The starting design is a nanobody directed at bacterial holo-[acyl-carrier-protein] synthase.

Target: MPIGLGVDIITISRMRDVLETGGKVFMDKVFTPWEQQRAETHPDRVAYLAMTFAAKEAIFKTFGIGWETGVQFKEIEVRDGEHGEPIPVLTGRFAELASGRDVSRVLLSLSYDGDYAVAVATLSK

Starting nanobody: QVQLVESGGGLVQAGGSLRLSCAASGSISSILIMGWYRQAPGKERELVAAISSGGSTDYADSVKGRFTISRDNAKNTVYLQMNSLKPEDTAVYYCNFKFLRYSGGVSEFPDYWGKGTPVTVSS

The two are predicted to dock like this:
Amino acid sequence: MPIGLGVDIITISRMRDVLETGGKVFMDKVFTPWEQQRAETHPDRVAYLAMTFAAKEAIFKTFGIGWETGVQFKEIEVRDGEHGEPIPVLTGRFAELASGRDVSRVLLSLSYDGDYAVAVATLSK
Amino acid sequence: QVQLVESGGGLVQAGGSLRLSCAASGSISSILIMGWYRQAPGKERELVAAISSGGSTDYADSVKGRFTISRDNAKNTVYLQMNSLKPEDTAVYYCNFKFLRYSGGVSEFPDYWGKGTPVTVSS
């Protein structure tokens, strides 16, 4: 039984702009080393990063929390599953929050088309 | 609607120091990155230094070791300490804040720029 649902959309062009102007500082704020490396092997680097950002935002929204709670983007890492599906790995304070709410499963679905990247996340106990 | 106000520019002799500050006011949302850029006459605007909300920094090669960026989270203020100034540091210095904003459920990264503060380094 799902207990939370979140969705986020970002334009790929906006992600491209912030990657260009924010550079290393933006990359290190938002993406883990694994995600940064994985982006270099994806057919569309910027679309991959946009989808990954949207995934983290969608997960934030399922918990109903904001940045002021002290959790950070890099406490959510989006890995590849065995069949290419996105697998969220929660660490740090975010993992503590999930445990405190008896969250046993976080599911993700990602897609992009044209200039849009979208992520949907669900929580279940 | 965010307003950025720079201060601390001026005329200084080579080898001297200046400290720039930039304070944000208005509808402050989630700040991702604060930075300083400069533009000399006839040249393109270039990054000088940037700092993330988490404290990670980056510097242009030409200023490494001489300039230090820092922030005061409580005041939404970014600083640039400029030491060992050279005539080639002469430029108008601009602060820039990048925010994370949600509009209709869509994530955006709006940029806001200050009006600039001139710095002149005499030889």
């Amino acid at each position: 039984m799902p207990i939370g649902l979140g969705v986020d959309i970002i334009t790929i062009s906006r992600m491209r702009d912030v990657l260009e102007t924010g550079g290393k500082v933006f990359m290190d704020k938002v993406f883990t080393p694994w995600e940064q490396q994985r982006a270099e092997t994806h057919p569309d680097r910027v679309a991959y990063l946009a989808m990954t950002f949207a995934a983290k935002e969608a997960i934030f929204k399922t918990f109903g929390i904001g940045w002021e709670t002290g959790v950070q983007f890099k406490e959510i890492e989006v890995r590849d599953g065995e069949h290419g599906e996105p697998i969220p790995v929660l660490t740090g304070r975010f993992a503590e929050l999930a445990s405190g709410r008896d969250v046993s499963r976080v599911l993700l679905s990602l897609s992009y088309d044209g200039d849009y990247a979208v992520a949907v996340a669900t929580l279940s106990k | 609607q965010v307003q950025l106000v720079e201060s601390g520019g001026g005329l200084v002799q080579a080898g001297g120091s200046l400290r720039l500050s930039c304070a944000a006011s208005g509808s402050i949302s989630s700040i991702l990155i604060m930075g300083w850029y400069r533009q000399a006459p006839g040249k393109e605007r270039e990054l000088v230094a940037a700092i993330s909300s988490g404290g990670s920094t980056d510097y242009a090669d030409s200023v490494k070791g001489r300039f230090t960026i820092s922030r005061d989270n409580a005041k939404n203020t970014v600083y640039l300490q400029m030491n060992s100034l050279k005539p080639e540091d002469t430029a108008v210095y601009y602060c820039n804040f990048k925010f994370l904003r949600y509009s209709g459920g869509v994530s955006e990264f709006p940029d806001y720029w200050g009006k600039g503060t001139p710095v002149t380094v005499s030889s």

Residues are numbered sequentially along each chain, not by an antibody scheme. Every structure and outcome here is predicted, and no binding has been measured.

The binder's CDR1 rests on target Val25, Phe26 and Trp67, and CDR2 meets target Val25 and Lys29. CDR3 reaches both a hydrophobic patch around target Val18 and Phe53 and the charged target residues Asp8, Arg14 and Glu57. This design is the first reference, and each candidate modifies the current reference.

## Candidate 1

Ser30Thr/Ile33Thr/Phe109Leu alters residues that graze target Trp67, touch target Val25 and Phe26, and fill the hydrophobic patch, respectively. This variant is predicted to be far less able to bind. No reliable pose emerges, so the cause is unclear.

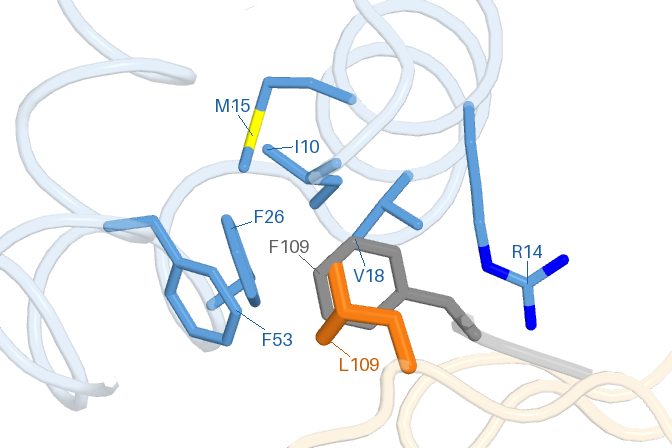
Phe109Leu beside target Val18, Phe26 and Phe53, with the old side chain gray, the new one orange and target residues blue. These views use one predicted model apiece and draw its polar contacts as dashes; the text goes by what most predictions agree on, which may be fewer bonds.

## Candidate 2

Val106Ser/Ser107Met/Asp111Thr replaces two marginal contacts and Ser107, which hydrogen-bonds to target Asp8 and the Ile9 backbone. Predicted affinity declines sharply, with no dependable pose. Methionine may be too bulky for the serine's place.

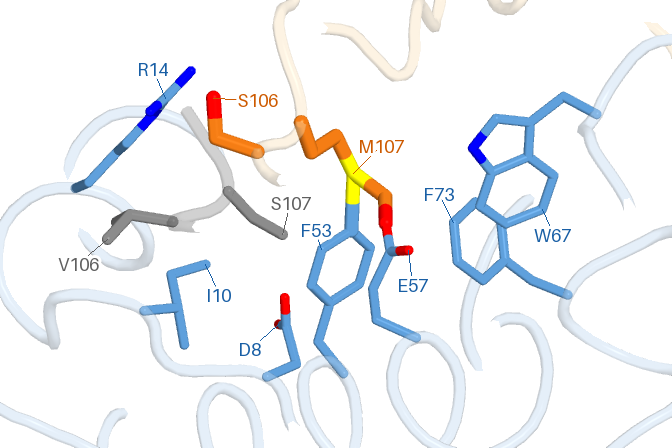
Ser107Met and Val106Ser near target Asp8, Arg14 and Glu57.

## Candidate 3

Ser53Tyr/Ser107Asn replaces serines hydrogen-bonded to target Lys29 and Asp8. The modelled binder holds far more loosely and finds no convincing pose. Either larger side chain could crowd its partner.

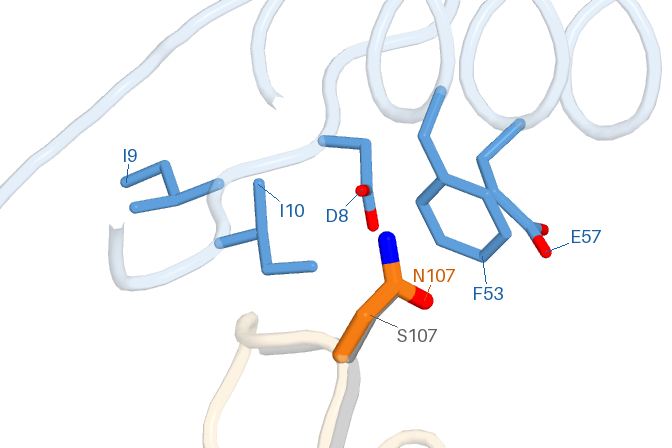
Ser107Asn, overlaid on the reference pose, near target Asp8, Ile9 and Glu57.

## Candidate 4

In Lys98Ile/Val106Arg/Phe109Leu, the outgoing lysine touches target Thr21 and Gly22, the valine grazes target Ile9, and the phenylalanine occupies the patch. The predicted grip is far tighter, and this becomes the reference.

Ile98 lies against target Val18 and Thr21, while Leu109 retains target Ile10, Val18, Phe26 and Phe53. Arg106 makes little contact, and binder Glu108 loses its salt bridge to target Arg14. Removing a charge beside a hydrophobic surface plausibly helps, though no change is isolated.

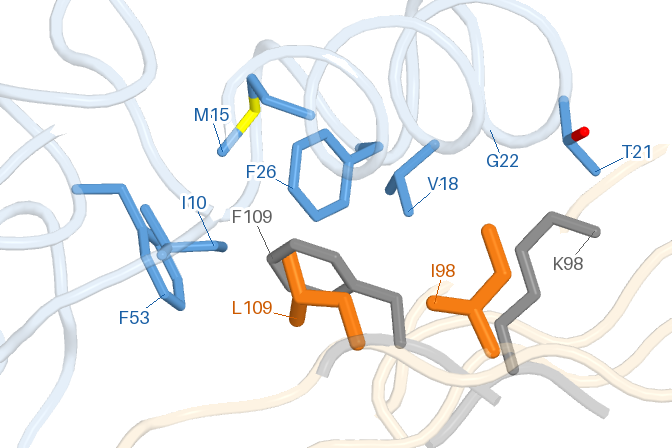
Phe109Leu and Lys98Ile among target Val18, Thr21, Phe26 and Phe53.

## Candidate 5

Ser30Ile/Ile33Val changes a serine that skims target Trp67 and an isoleucine against target Val25 and Phe26. The variant is expected to bind better and becomes the reference. Ile30 now packs against the tryptophan, and Val33 keeps both partners. Covering the aromatic ring is a likely benefit.

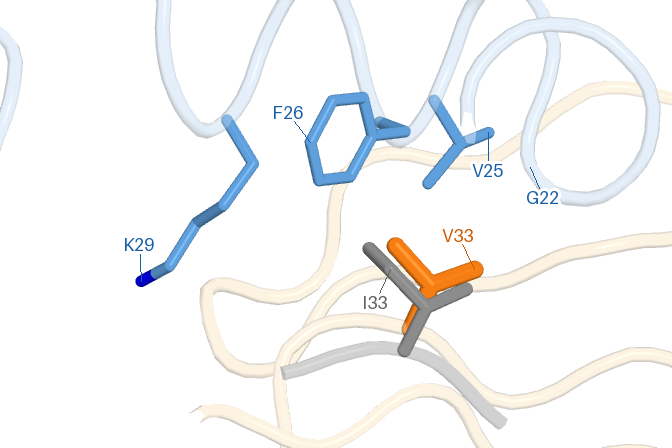
Ile33Val beside target Val25 and Phe26.

## Candidate 6

Ile30Ser/Arg106Val/Leu109Phe reverts the residue on target Trp67, the arginine grazing target Asp8, and the leucine in the patch. Computed affinity falls steeply. Ser30 leaves the tryptophan, Val106 remains peripheral, and Phe109 adds target Met15 but loses a backbone hydrogen bond to target Arg14. Both losses may contribute.

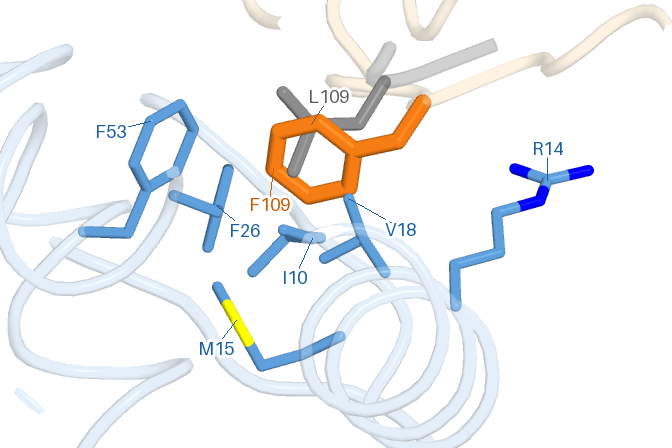
Leu109Phe among target Arg14, Met15, Phe26 and Phe53.

## Candidate 7

Ile30Arg/Leu109Phe again changes the residues on target Trp67 and in the patch. With these in place, predicted binding is looser. Arg30 keeps the tryptophan contact but approaches target Lys29, which may repel it. Phe109 again lacks the backbone bond to target Arg14.

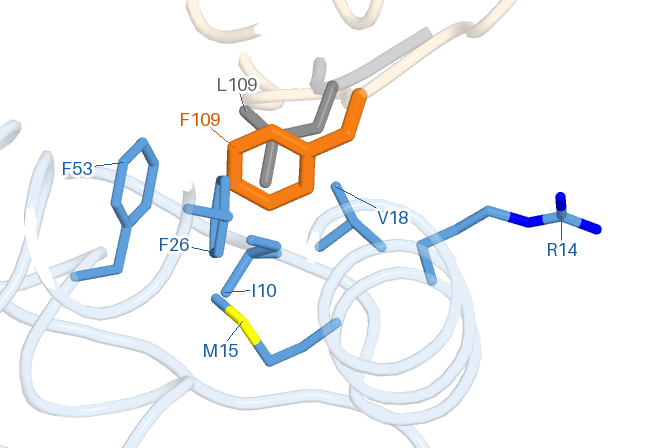
Leu109Phe with target Ile10, Arg14, Val18 and Phe53.

## Candidate 8

Leu32Glu/Asn96Val alters light contacts, the leucine's with target Phe26, Lys29 and Phe73 and the asparagine's with target Thr21. The modelled grip is far looser. Val96 settles against the threonine, while Glu32 forms no salt bridge to the lysine. An unpaired charge near aromatic rings may be costly.

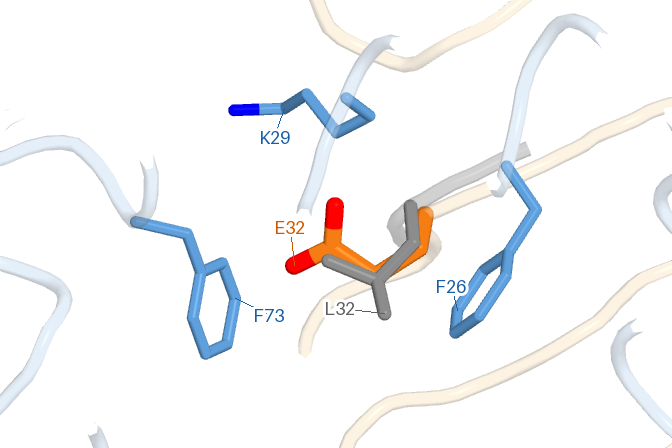
Leu32Glu near target Phe26, Lys29 and Phe73.

## Candidate 9

Leu32Pro/Ser52His/Ser107Asn replaces that same leucine, a serine against target Lys29, and the serine now hydrogen-bonded to target Asp8 and Glu57. The variant is predicted to be much less able to bind, and its pose is uncertain. Proline could distort CDR1, or either serine's replacement could be too large.

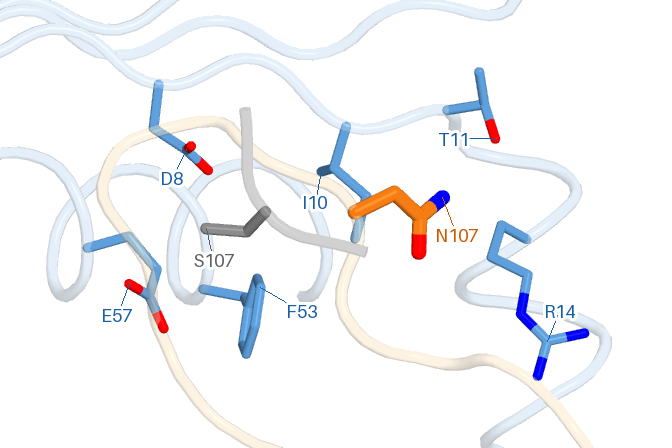
Ser107Asn, superimposed on the reference pose, near target Asp8, Phe53 and Glu57.

## Candidate 10

Val33Ile/Leu100Tyr/Tyr102Phe changes residues touching target Val25 and Phe26, resting on target Phe73, and hydrogen-bonding to target Glu57, respectively. Predicted affinity declines. Ile33 keeps its partners, Tyr100 gains hydrogen bonds to target Glu57 and Trp67, and Phe102 shifts to target Lys61. The contacts do not readily explain the decline.

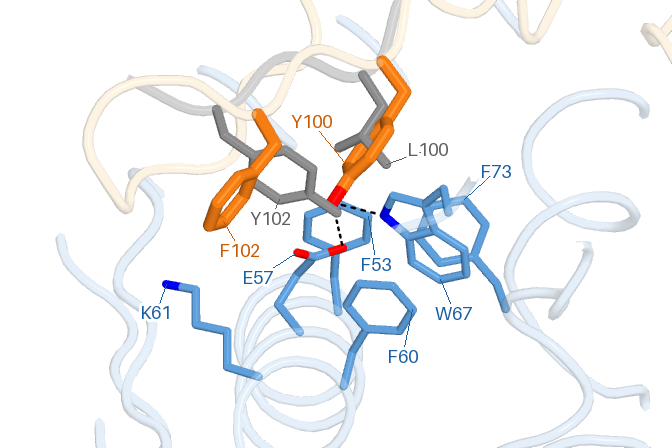
Leu100Tyr and Tyr102Phe near target Glu57, Lys61, Trp67 and Phe73.

## Candidate 11

Ile30Thr/Val33Trp/Tyr102Leu replaces the residues on target Trp67, Val25 and Phe26, and Glu57, respectively. The binder is then expected to bind more loosely. Thr30 loses steady contact and Leu102 only brushes the glutamate. Trp33 extends to target Thr21 and Gly22, but binder Leu109 leaves target Phe26, suggesting that the large ring disturbs neighboring packing.

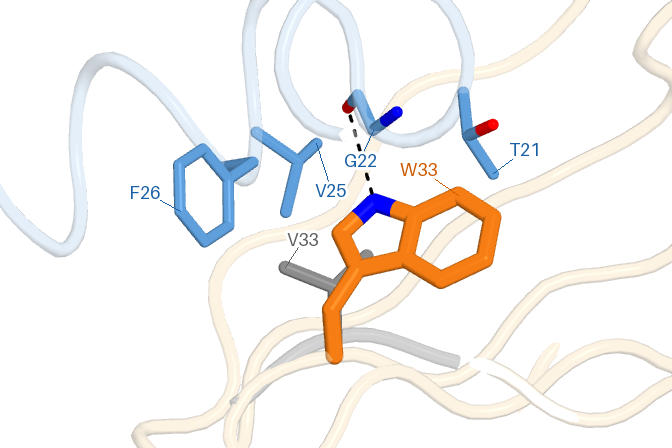
Val33Trp against target Thr21, Gly22, Val25 and Phe26.

## Candidate 12

Ile30Arg/Ile98Leu/Leu109Phe changes the residues on target Trp67, on target Val18 and Thr21, and in the patch. The computed grip is much looser. Arg30 again nears target Lys29, Leu98 loses the threonine, and Phe109 misses target Phe26. Only Ile98Leu distinguishes this from candidate 7, so the deeper decline suggests that isoleucine's branching fits better.

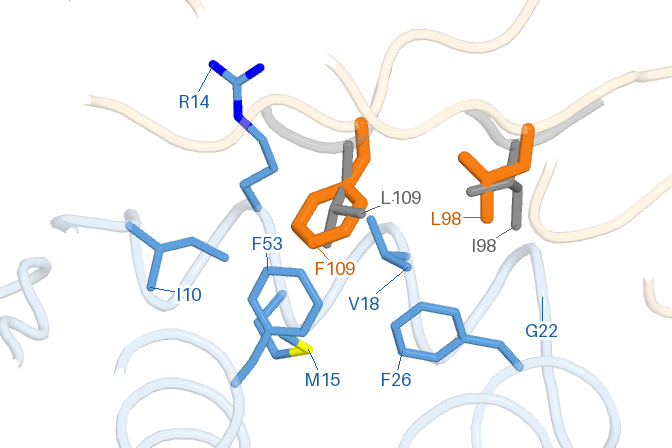
Leu109Phe and Ile98Leu around target Val18, Phe26 and Phe53.

## Candidate 13

Ser56Asp/Tyr102Phe/Leu109Arg alters a faint contact with target Val25, the hydrogen bond to target Glu57, and the leucine in the patch. The variant is predicted to bind far less well, with no trustworthy pose. Arginine probably suits neither the hydrophobic patch nor the neighboring target Arg14.

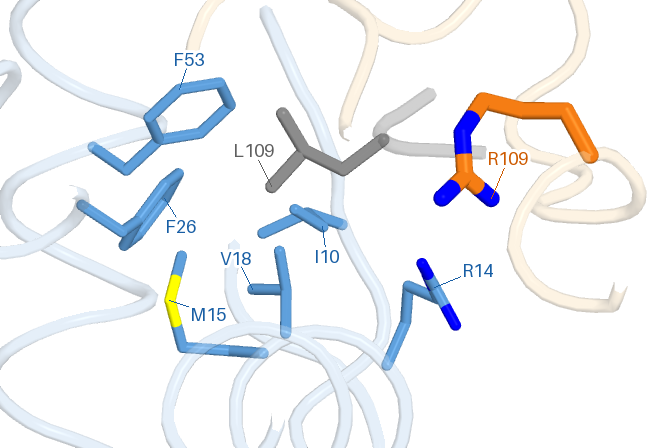
Leu109Arg, placed on the reference pose, among target Arg14, Val18, Phe26 and Phe53.

## Candidate 14

Thr57His/Arg106Lys changes residues that lightly touch target Val25 and target Asp8, Ile9 and Lys61, respectively. Predicted affinity holds steady, and the reference stays. Both replacements keep the same faint contacts, and their peripheral placement probably explains the tolerance.

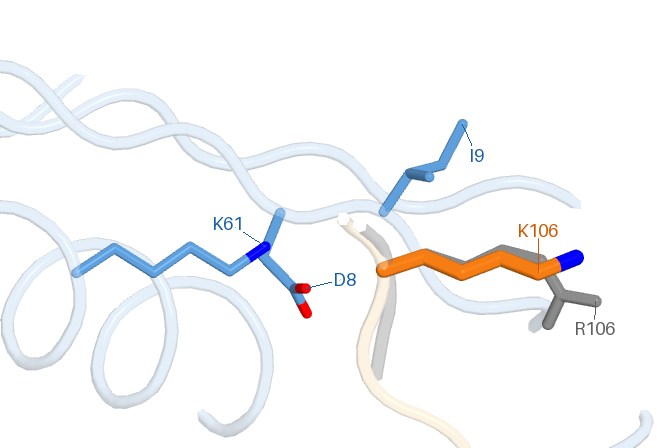
Arg106Lys near target Asp8, Ile9 and Lys61.

## Candidate 15

Ile30Met/Asp58Ile/Ser107Tyr replaces residues against target Trp67, against target Lys24, and between target Asp8 and Glu57. The resulting binder is modelled as binding far more loosely, without a credible pose. Crowding at position 107 is again plausible, although the other changes may contribute.

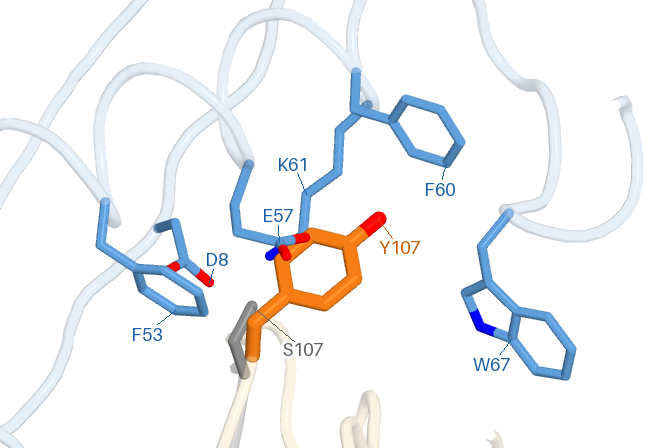
Ser107Tyr, laid onto the reference pose, near target Asp8, Phe53 and Glu57.

## Candidate 16

Tyr102Ser/Pro110Lys removes the tyrosine bonded to target Glu57 and a proline skimming target Arg14. The predicted grip is about the same, so the reference stays. Ser102 has no steady contact, Lys110 approaches the like-charged arginine, and binder Ser107 loses its bonds to target Asp8. These polar contacts may be dispensable, or new packing by binder Leu32 and Asn96 may compensate.

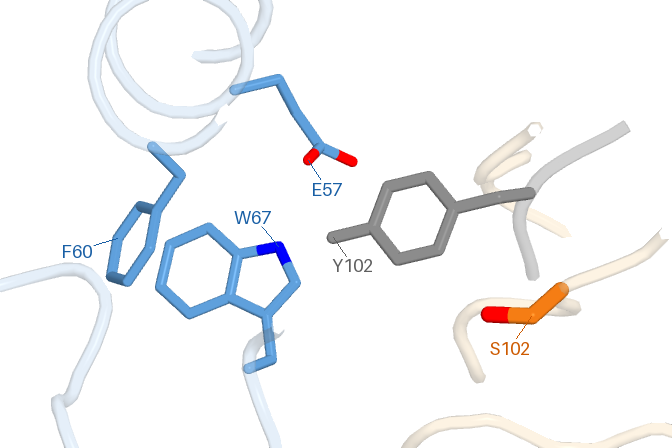
Tyr102Ser near target Glu57, Phe60 and Trp67.

## The resulting design

Candidate 5 is the best design, carrying Ser30Ile/Ile33Val/Lys98Ile/Val106Arg/Phe109Leu. It is predicted to bind far better than the start, with a confidently modelled interface.

Final nanobody: QVQLVESGGGLVQAGGSLRLSCAASGSISIILVMGWYRQAPGKERELVAAISSGGSTDYADSVKGRFTISRDNAKNTVYLQMNSLKPEDTAVYYCNFIFLRYSGGRSELPDYWGKGTPVTVSS

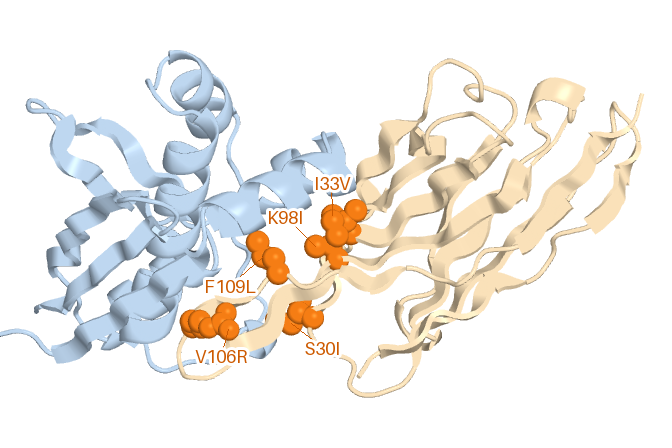
The final complex, with the target pale blue, the binder pale orange and side chains that differ from the start as orange spheres.

The predictions favor moderately sized aliphatic side chains on this target's hydrophobic surfaces: binder Ile30 on target Trp67, Val33 on target Val25 and Phe26, Ile98 on target Val18 and Thr21, Leu100 on target Phe73, and Leu109 among target Ile10, Val18, Phe26 and Phe53. They also favor keeping the small binder Ser107 beside target Asp8 and Glu57, since every candidate that enlarges it loses a reliable pose. Binder positions 57, 102, 106 and 110 appear more tolerant.

The predictions disfavor charges at binder positions 30, 32 and 109, and larger aromatics at 33, 100 and 109, even where these add contacts. Because the changes come in groups, these preferences remain inferences.